The target is the flagellar export chaperone FliS from Micrococcales.

Target sequence: MSASPARLLVMLYDRLLLDLARAQTAQQSESWEVARENLLHAQDIIGELAGSLNVDAWDGAQNLLGIYNYTGTALMNANIYRNVELTRECITILEPLRQSWHDAAAQPLASAPIGHLGTLA

Starting binder sequence: DDDDDDDEEEEEEEEEEKIARKIAKKFIRALKKAIEIIEKRVAENDDDDESAEESEGAQKDLKAFLEAVENIDDAASFVLLLLLLIFR

Predicted starting complex, target first:
């Protein structure tokens, strides 16, 4: 089973935001074990995103890496200090990025091999 | 009836570029908003550090990227670049 890079990115972000929504709901209902479970999984996804980020591909990638580092730390603190506002802040930061990846993945070029794109001329 | 050009002479190439440019601008705006949120939180927690000045520099850089995207000739290549951000 093979997935395109764009599909994998979208899947990771979809699961990340699902984890955060579940954590937020759990925090609001004081279901702290459920909140911890989802926050740790979200941190795991953020770590994977940060670790696989190609920071040399674009100057703005450093800003994206900084966002991943900030939100990873914020979710750790949201878990430790049971702070739902930090979880909500991370959702506010990450949801627009998720939408952008969905939009990019819907483009025809997202499915084309890079060599094919370069030979269209 | 005049919301967009109805010339059906295969302007799909230009439409594809417009869509890609819109996606690129939306992505850069999302980054800028994220940095604004982070700057605000950092400023609330650190009163004396230089982080507010560095965050202002990051916002200026993202604003410049947003302006450059409006002039980009090859927005499809920028969308492809987004795919490469994840894997090497």
């Amino acid at each position: 089973m093979s997935a395109s890079p764009a599909r994998l990115l979208v899947m990771l972000y979809d699961r990340l935001l699902l984890d955060l929504a579940r954590a937020q709901t759990a925090q609001q209902s004081e279901s702290w074990e459920v909140a911890r479970e989802n926050l740790l999984h979200a941190q795991d996804i953020i770590g994977e995103l940060a670790g696989s980020l190609n920071v040399d591909a674009w100057d703005g990638a450093q800003n994206l890496l900084g966002i991943y580092n900030y939100t990873g730390t914020a979710l750790m603190n949201a878990n430790i200090y049971r702070n739902v506002e930090l979880t909500r802040e991370c959702i506010t930061i990450l949801e627009p990025l998720r939408q952008s990846w969905h939009d990019a993945a819907a483009q025809p070029l997202a499915s084309a091999p890079i060599g094919h794109l370069g030979t269209l001329a | 009836d005049d919301d967009d050009d109805d010339d059906e002479e295969e302007e799909e190439e230009e439409e594809e570029e417009k869509i890609a440019r819109k996606i690129a601008k939306k992505f850069i705006r999302a980054l800028k908003k994220a940095i604004e949120i982070i700057e605000k939180r950092v400023a609330e927690n650190d009163d004396d550090d230089e982080s507010a000045e560095e965050s202002e520099g990051a916002q200026k850089d993202l604003k410049a990227f947003l302006e450059a995207v409006e002039n980009i000739d090859d927005a499809a290549s920028f969308v492809l670049l987004l795919l490469l951000l994840i894997f090497r």

Every structure and outcome here is a computational prediction, and none has been measured in an experiment.

## Trial 1: R41F and F65G

Once R41F and F65G are introduced, the design is predicted to bind more weakly. Binder Arg41 lies against target Tyr70 and forms a salt bridge with target Glu89. Phenylalanine stays against both and reaches target Leu86, but has no charge to pair. In the binder's second helix, Gly65 gives up the contact that Phe65 makes with target Trp58. Either loss could explain the result, and the starting design remains the running best.

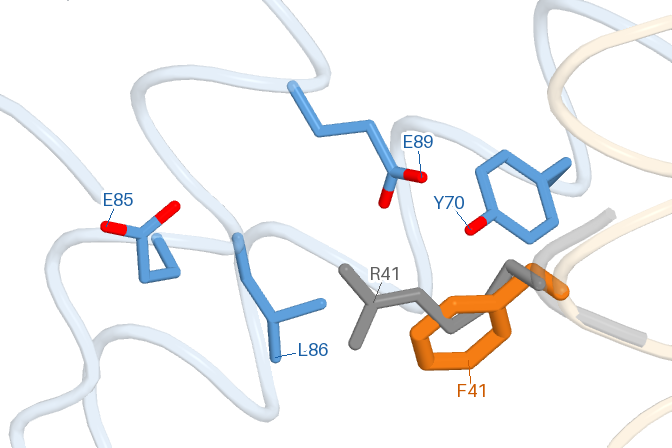
R41F beside target Tyr70, Leu86 and Glu89, with the old side chain in gray, the new one in orange and target residues in blue. In every panel, a dashed line is a polar contact in that particular model; the description keeps to bonds found in a majority of the models.

## Trial 2: K26R and A34M

K26R and A34M lower predicted binding, and the variant cannot be placed reliably on the target. In the running best, binder Lys26 pairs with target Asp103, while binder Ala34 sits against target Ile67 and Ile93. Arginine preserves the charge, so crowding by the much longer methionine is a plausible but unproven cause.

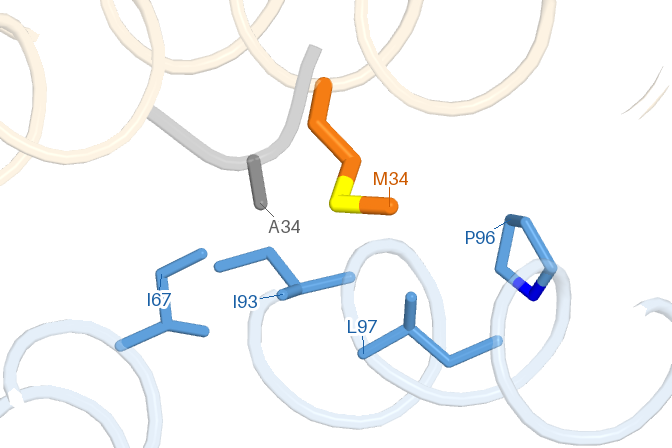
A34M with target Ile67, Ile93, Pro96 and Leu97.

## Trial 3: R41E and F87V

R41E and F87V are expected to weaken the complex greatly. No dependable pose emerges. Glutamate at binder position 41 would face the like charge of target Glu89, turning an attraction into a likely repulsion. Valine also shrinks the binder side chain that touches target Pro5, and its share of the loss is unknown.

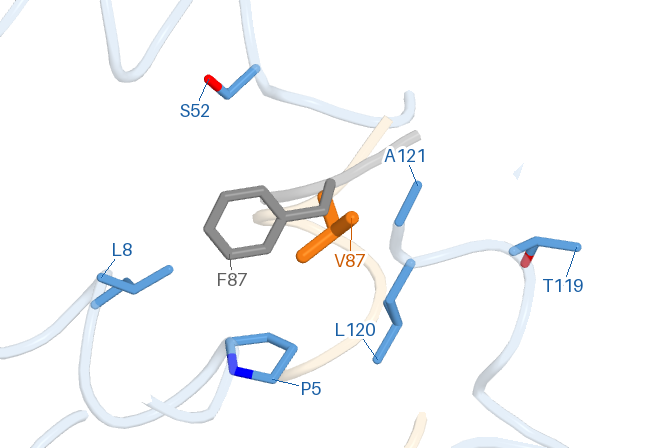
F87V with nearby target residues, including Pro5, Leu8 and Ser52.

## Trial 4: L84P and L85K

With L84P and L85K, the design becomes a weaker binder in the prediction, and its position on the target is uncertain. Binder Leu84 only grazes the target, but proline could disrupt the third helix. Binder Leu85 nestles against target Leu53, Trp58 and Ala61, and forms a backbone hydrogen bond with target Asn54. Lysine would bring a charge into that largely nonpolar patch.

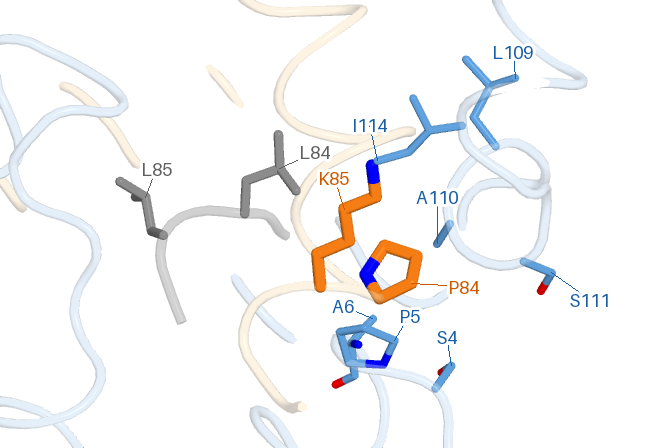
L85K and L84P, with the variant laid onto the earlier design's pose, near target Pro5, Ala6, Leu109 and Ile114.

## Trial 5: I86Q and F87L

For I86Q and F87L, predicted binding rises above the running best. Binder Ile86 touches target Leu9 and has a backbone hydrogen bond to target Ser52. Glutamine retains these and extends to target Leu49, Tyr68 and Trp101, adding hydrogen bonds to Ser52, Tyr68 and the Leu49 backbone. Binder Leu87 meets target Pro5 as phenylalanine does.

The gain probably comes from an amide finding polar partners among hydrophobic side chains, although glutamine is not tested alone. Both replacements are carried forward.

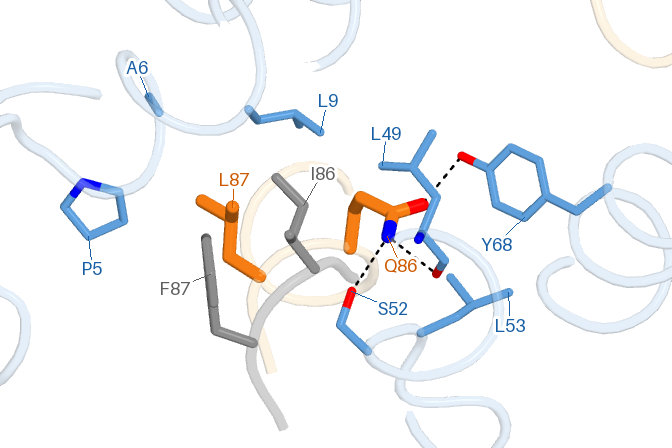
I86Q and F87L with target Pro5, Leu9, Leu49, Ser52 and Tyr68.

## Trial 6: A34T and L82F

A34T and L82F are expected to make the complex much weaker. Binder Thr34 keeps alanine's contact with target Ile93 but loses Ile67, and binder position 82 moves from target Trp58 to Trp101. The whole binder shifts, pulling its Phe27 away from both tryptophans. Extra bulk at either site may keep the helices from seating as before.

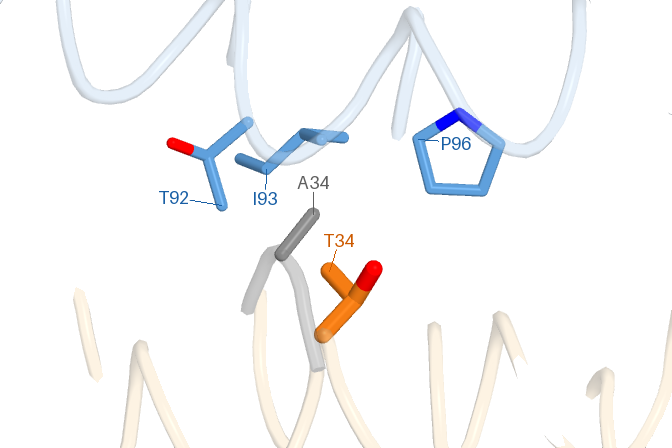
A34T near target Thr92, Ile93 and Pro96, with the old binder laid onto the new pose.

## Trial 7: L87A and R88N

Once L87A and R88N are in place, the design is predicted to bind more tightly. Binder Ala87 touches target Leu9 as well as Pro5, whereas leucine touches only Pro5. At the binder's last position, arginine brushes target Gly51, Ser52 and Asn54, and asparagine brushes just Ser52. Smaller side chains may let the tail settle closer. This variant becomes the running best.

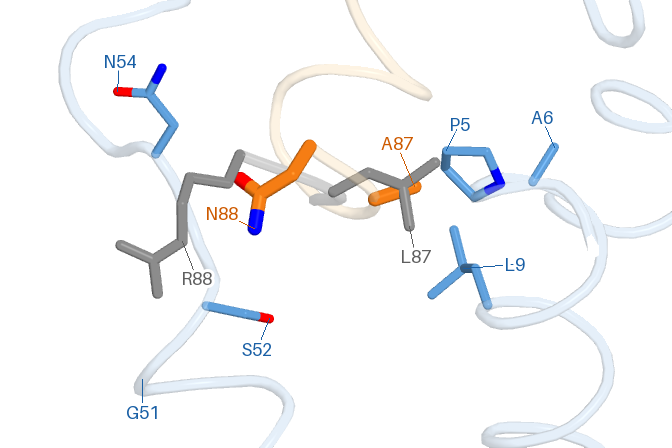
L87A and R88N with target Pro5, Leu9, Gly51, Ser52 and Asn54.

## Trial 8: F27Y and F65Y

F27Y and F65Y bring predicted binding down. Binder Phe27 fits among target Trp58, Leu97, Ser100 and Trp101, and tyrosine loses the Leu97 contact. Binder Tyr65 keeps phenylalanine's contacts with target Trp58, Asp59 and Gly60. Each replacement adds a hydroxyl with no evident hydrogen bond to the target, which may be costly in the largely hydrophobic surroundings of position 27.

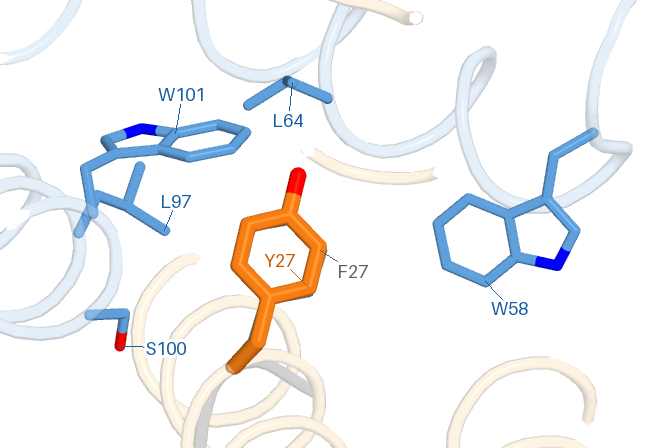
F27Y among target Trp58, Leu64, Leu97, Ser100 and Trp101.

## Trial 9: I23W and A58N

I23W and A58N are expected to weaken the complex sharply. Binder Ile23 rests on target Asp103, Ala104 and Gln107. Tryptophan trades Gln107 for target Trp101 and hydrogen bonds to the target's Ser100 backbone, while binder Phe27 loses target Leu97. Binder position 58 only skims target Asn63, before and after. The large indole may disturb neighboring packing by more than its hydrogen bond repays.

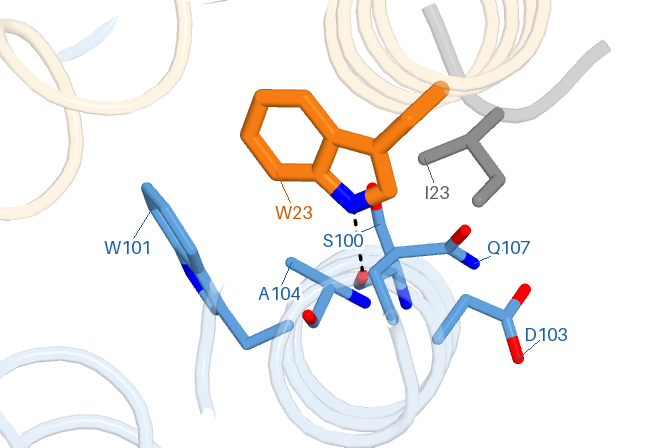
I23W with target Ser100, Trp101, Asp103, Ala104 and Gln107.

## Trial 10: K26P and A58L

With K26P and A58L, the design becomes a far weaker predicted binder, with no trustworthy pose. Proline removes the charge that binder Lys26 offers target Asp103. It also lacks a backbone NH and could kink the first helix, which carries much of the interface. The effect of enlarging binder Ala58, near target Asn63, cannot be separated out.

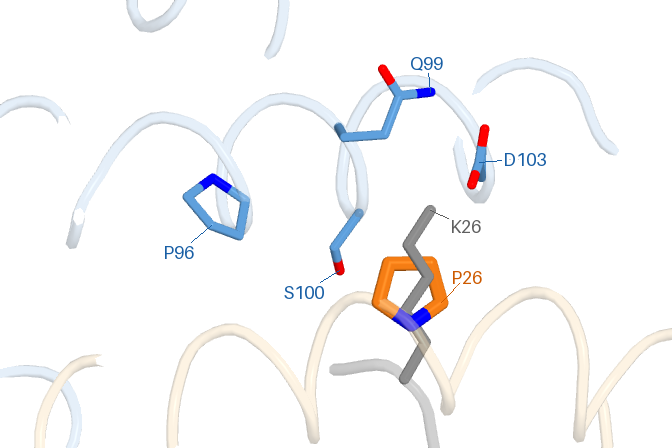
K26P near target Pro96, Gln99, Ser100 and Asp103.

## Trial 11: L31V and I37T

For L31V and I37T, computed binding falls well below the running best. Binder Leu31 reaches target Trp58 and Leu64, but the shorter valine touches Ile67 instead. Binder Thr37 keeps isoleucine's contacts with target Glu89 and Ile93 and loses Thr92. Both replacements strip nonpolar surface from the first helix, probably leaving the interface less well filled.

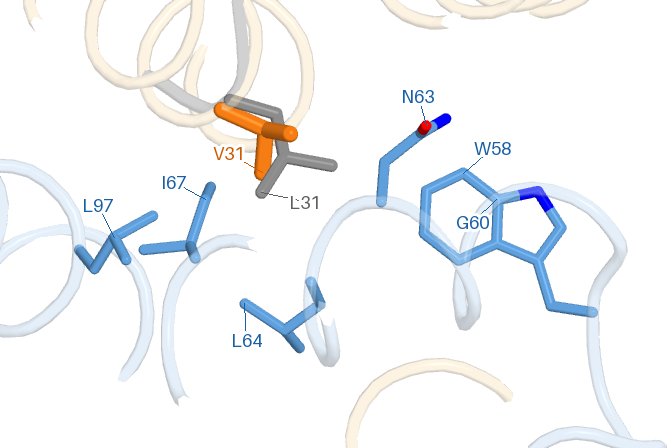
L31V with target Trp58, Leu64, Ile67 and Leu97.

## Trial 12: L31E and A58L

L31E and A58L are expected to leave the complex far weaker, and no reliable binding arrangement is found. Glutamate would put a charge where binder Leu31 meets target Trp58 and Leu64, with little to compensate for shedding its water. That is a likely cause, although A58L is also in the poorly placed variant of trial 10 and may contribute.

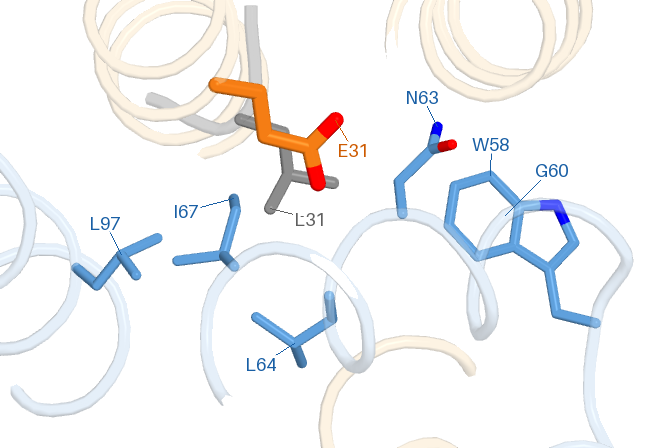
L31E near target Trp58, Asn63, Leu64 and Leu97.

## Trial 13: E16W and F27L

Once E16W and F27L are introduced, the design is predicted to bind much more weakly. Binder Glu16 hardly meets the target, whereas tryptophan lies against target Leu109 and Ala112. The pose changes, however, and binder Leu27 touches only target Pro96, abandoning all of phenylalanine's partners. The new peripheral contacts apparently cannot make up for losing the ring beside target Trp58 and Trp101.

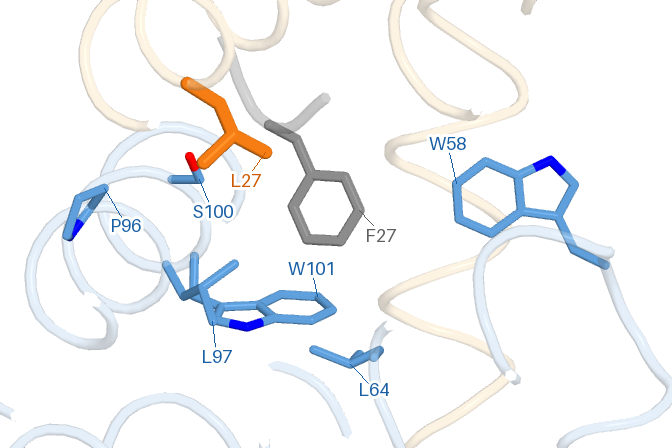
F27L with target Trp58, Pro96, Leu97, Ser100 and Trp101.

## Trial 14: L31Q and R41Q

L31Q and R41Q send predicted binding steeply down, leaving the binder's placement in doubt. Glutamine at binder position 31 is uncharged but still polar, and seems a poor match for target Trp58 and Leu64. At binder position 41, it cannot reproduce arginine's salt bridge with target Glu89. Either change could account for the loss.

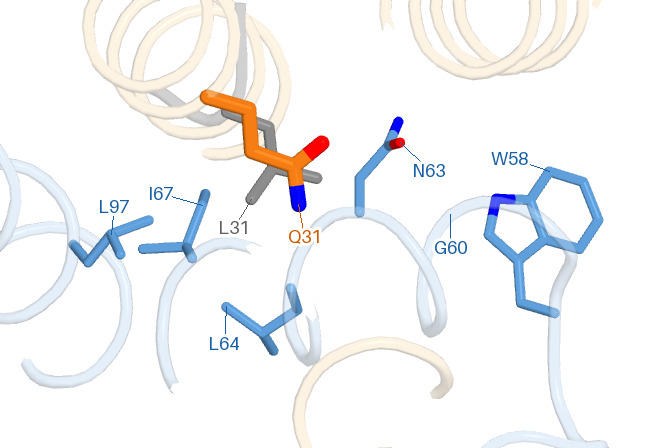
L31Q near target Trp58, Leu64, Ile67 and Leu97.

## Trial 15: I28V and R41M

I28V and R41M are expected to weaken the complex. Binder Val28 no longer reaches target Trp58 as isoleucine does. Binder Met41 lies against target Tyr70 and Glu89 without a salt bridge, and binder Ile37 also loses Glu89. As in trial 1, nonpolar packing may be an incomplete substitute for arginine's charge, though a second replacement again clouds the comparison.

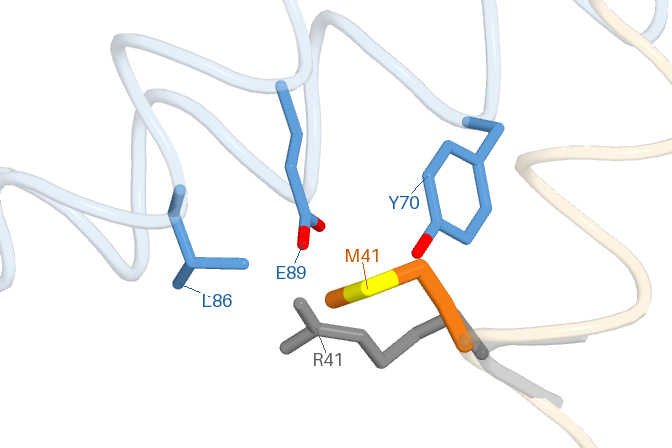
R41M with target Tyr70, Leu86 and Glu89.

## Trial 16: I23V and L82I

With I23V and L82I, predicted binding is neither clearly tighter nor weaker. Binder Val23 keeps isoleucine's contacts with target Asp103, Ala104 and Gln107, while binder position 82 switches from target Trp58 to Trp101. Nearby gains and losses seem to balance: binder Leu81 picks up target Ala57, for example, as binder Leu85 loses target Leu53 and Ala61. The running best is unchanged.

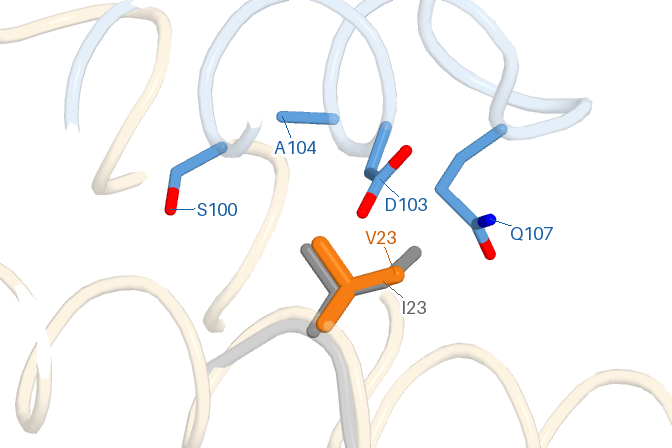
I23V with target Ser100, Asp103, Ala104 and Gln107.

## Trial 17: F27Y and L80I

For F27Y and L80I, computed binding drops far below the running best. Binder Ile80 sits more firmly on target Leu109 than leucine does. Binder Tyr27 this time keeps target Leu97 but loses Trp58, and binder Leu31 parts from target Leu64. Together with trial 8, this suggests that the site accommodates the hydroxyl poorly, though tyrosine is never tested alone.

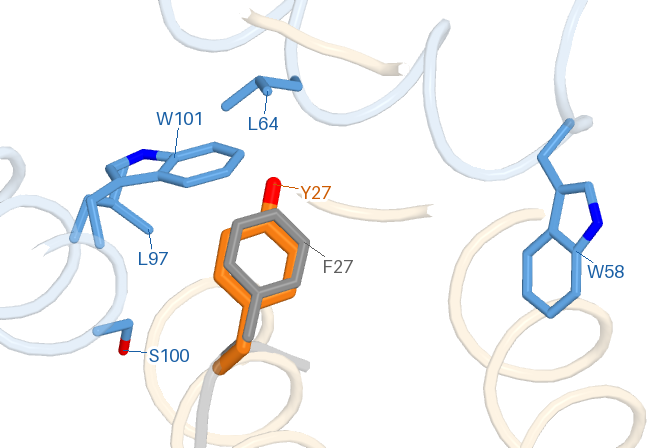
F27Y among target Trp58, Leu64, Leu97, Ser100 and Trp101.

## Trial 18: A68E and L84K

A68E and L84K are expected to strengthen the complex. Binder position 68 has no consistent target contact as either alanine or glutamate, and binder Lys84 loses leucine's faint touch on target Ile114. The contacts do not explain the gain. Charged side chains may simply suit these positions outside the interface. Both replacements enter the running best.

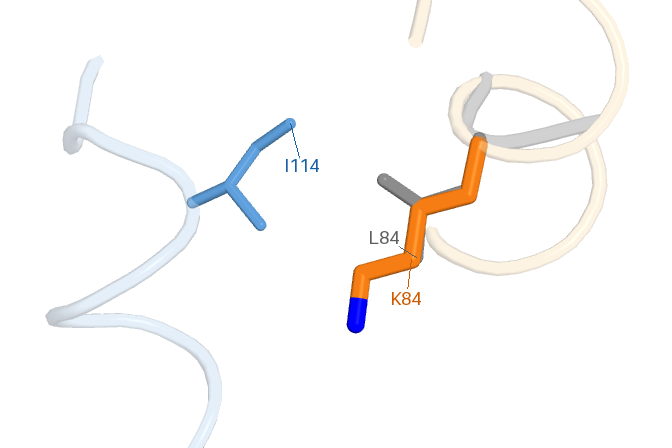
L84K near target Ile114.

## Trial 19: D46K and F65L

Once D46K and F65L are introduced, the design becomes a much weaker predicted binder. Binder position 46 is in a loop and has no lasting target contact with either charge. Binder Leu65 keeps target Trp58 and Gly60 but exchanges Asp59 for Leu64. Meanwhile, binder Phe27 and Ile28 both lose target Trp58. Phenylalanine at position 65 may help organize the packing around that tryptophan, though an indirect effect of the charge reversal is possible.

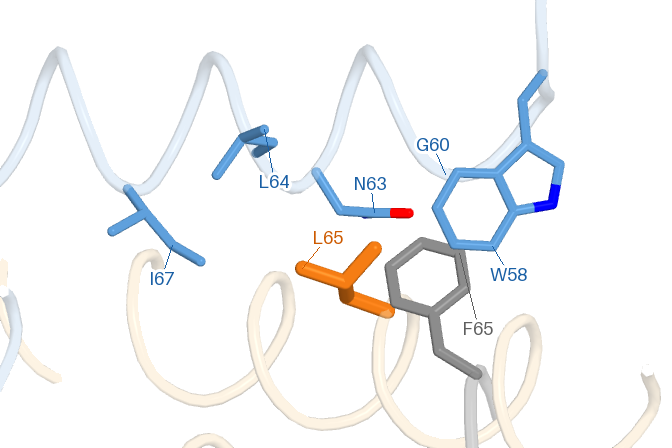
F65L near target Trp58, Gly60 and Leu64, with the old binder laid onto the new pose.

## The final design

The overall best is the design from trial 18, which carries A68E, L84K, I86Q, F87A and R88N relative to the start. It is predicted to bind far better than the starting design, and its modelled interface is confident.

Final binder sequence: DDDDDDDEEEEEEEEEEKIARKIAKKFIRALKKAIEIIEKRVAENDDDDESAEESEGAQKDLKAFLEEVENIDDAASFVLLLLKLQAN

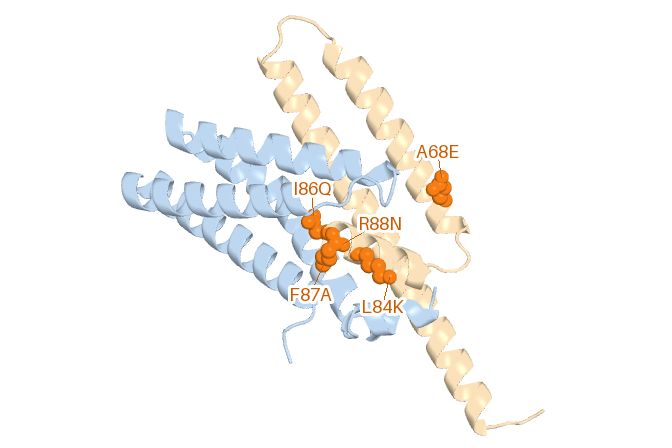
The final complex, with the target in pale blue, the binder in pale orange and side chains that differ from the start as orange spheres.

## What the target wants

Replacements are tested in pairs, so preferences at single positions are inferences. The predictions favor a hydrophobic cluster around target Trp58, formed by binder Phe27, Ile28, Leu31, Phe65, Phe78, Leu82 and Leu85. Phenylalanine is preferred at positions 27 and 65, and leucine at 31. Along the binder's first helix, they also favor isoleucine or valine at 23, a small alanine at 34 and isoleucine at 37. Binder Lys26 and Arg41 flank this stretch, pairing with target Asp103 and Glu89.

Near the binder's C-terminus, the predictions favor glutamine at 86, where it can hydrogen bond to target Ser52, Tyr68 and the Leu49 backbone. Alanine at 87 fits against target Pro5 and Leu9, followed by asparagine at 88. Binder positions 68 and 84 accept charged side chains.

The changes to avoid, on these predictions, are polar or charged groups in the hydrophobic cluster, shorter side chains at binder position 31, extra bulk at 23 or 34, loss of the positive charge at 41, and proline within the contacting helices.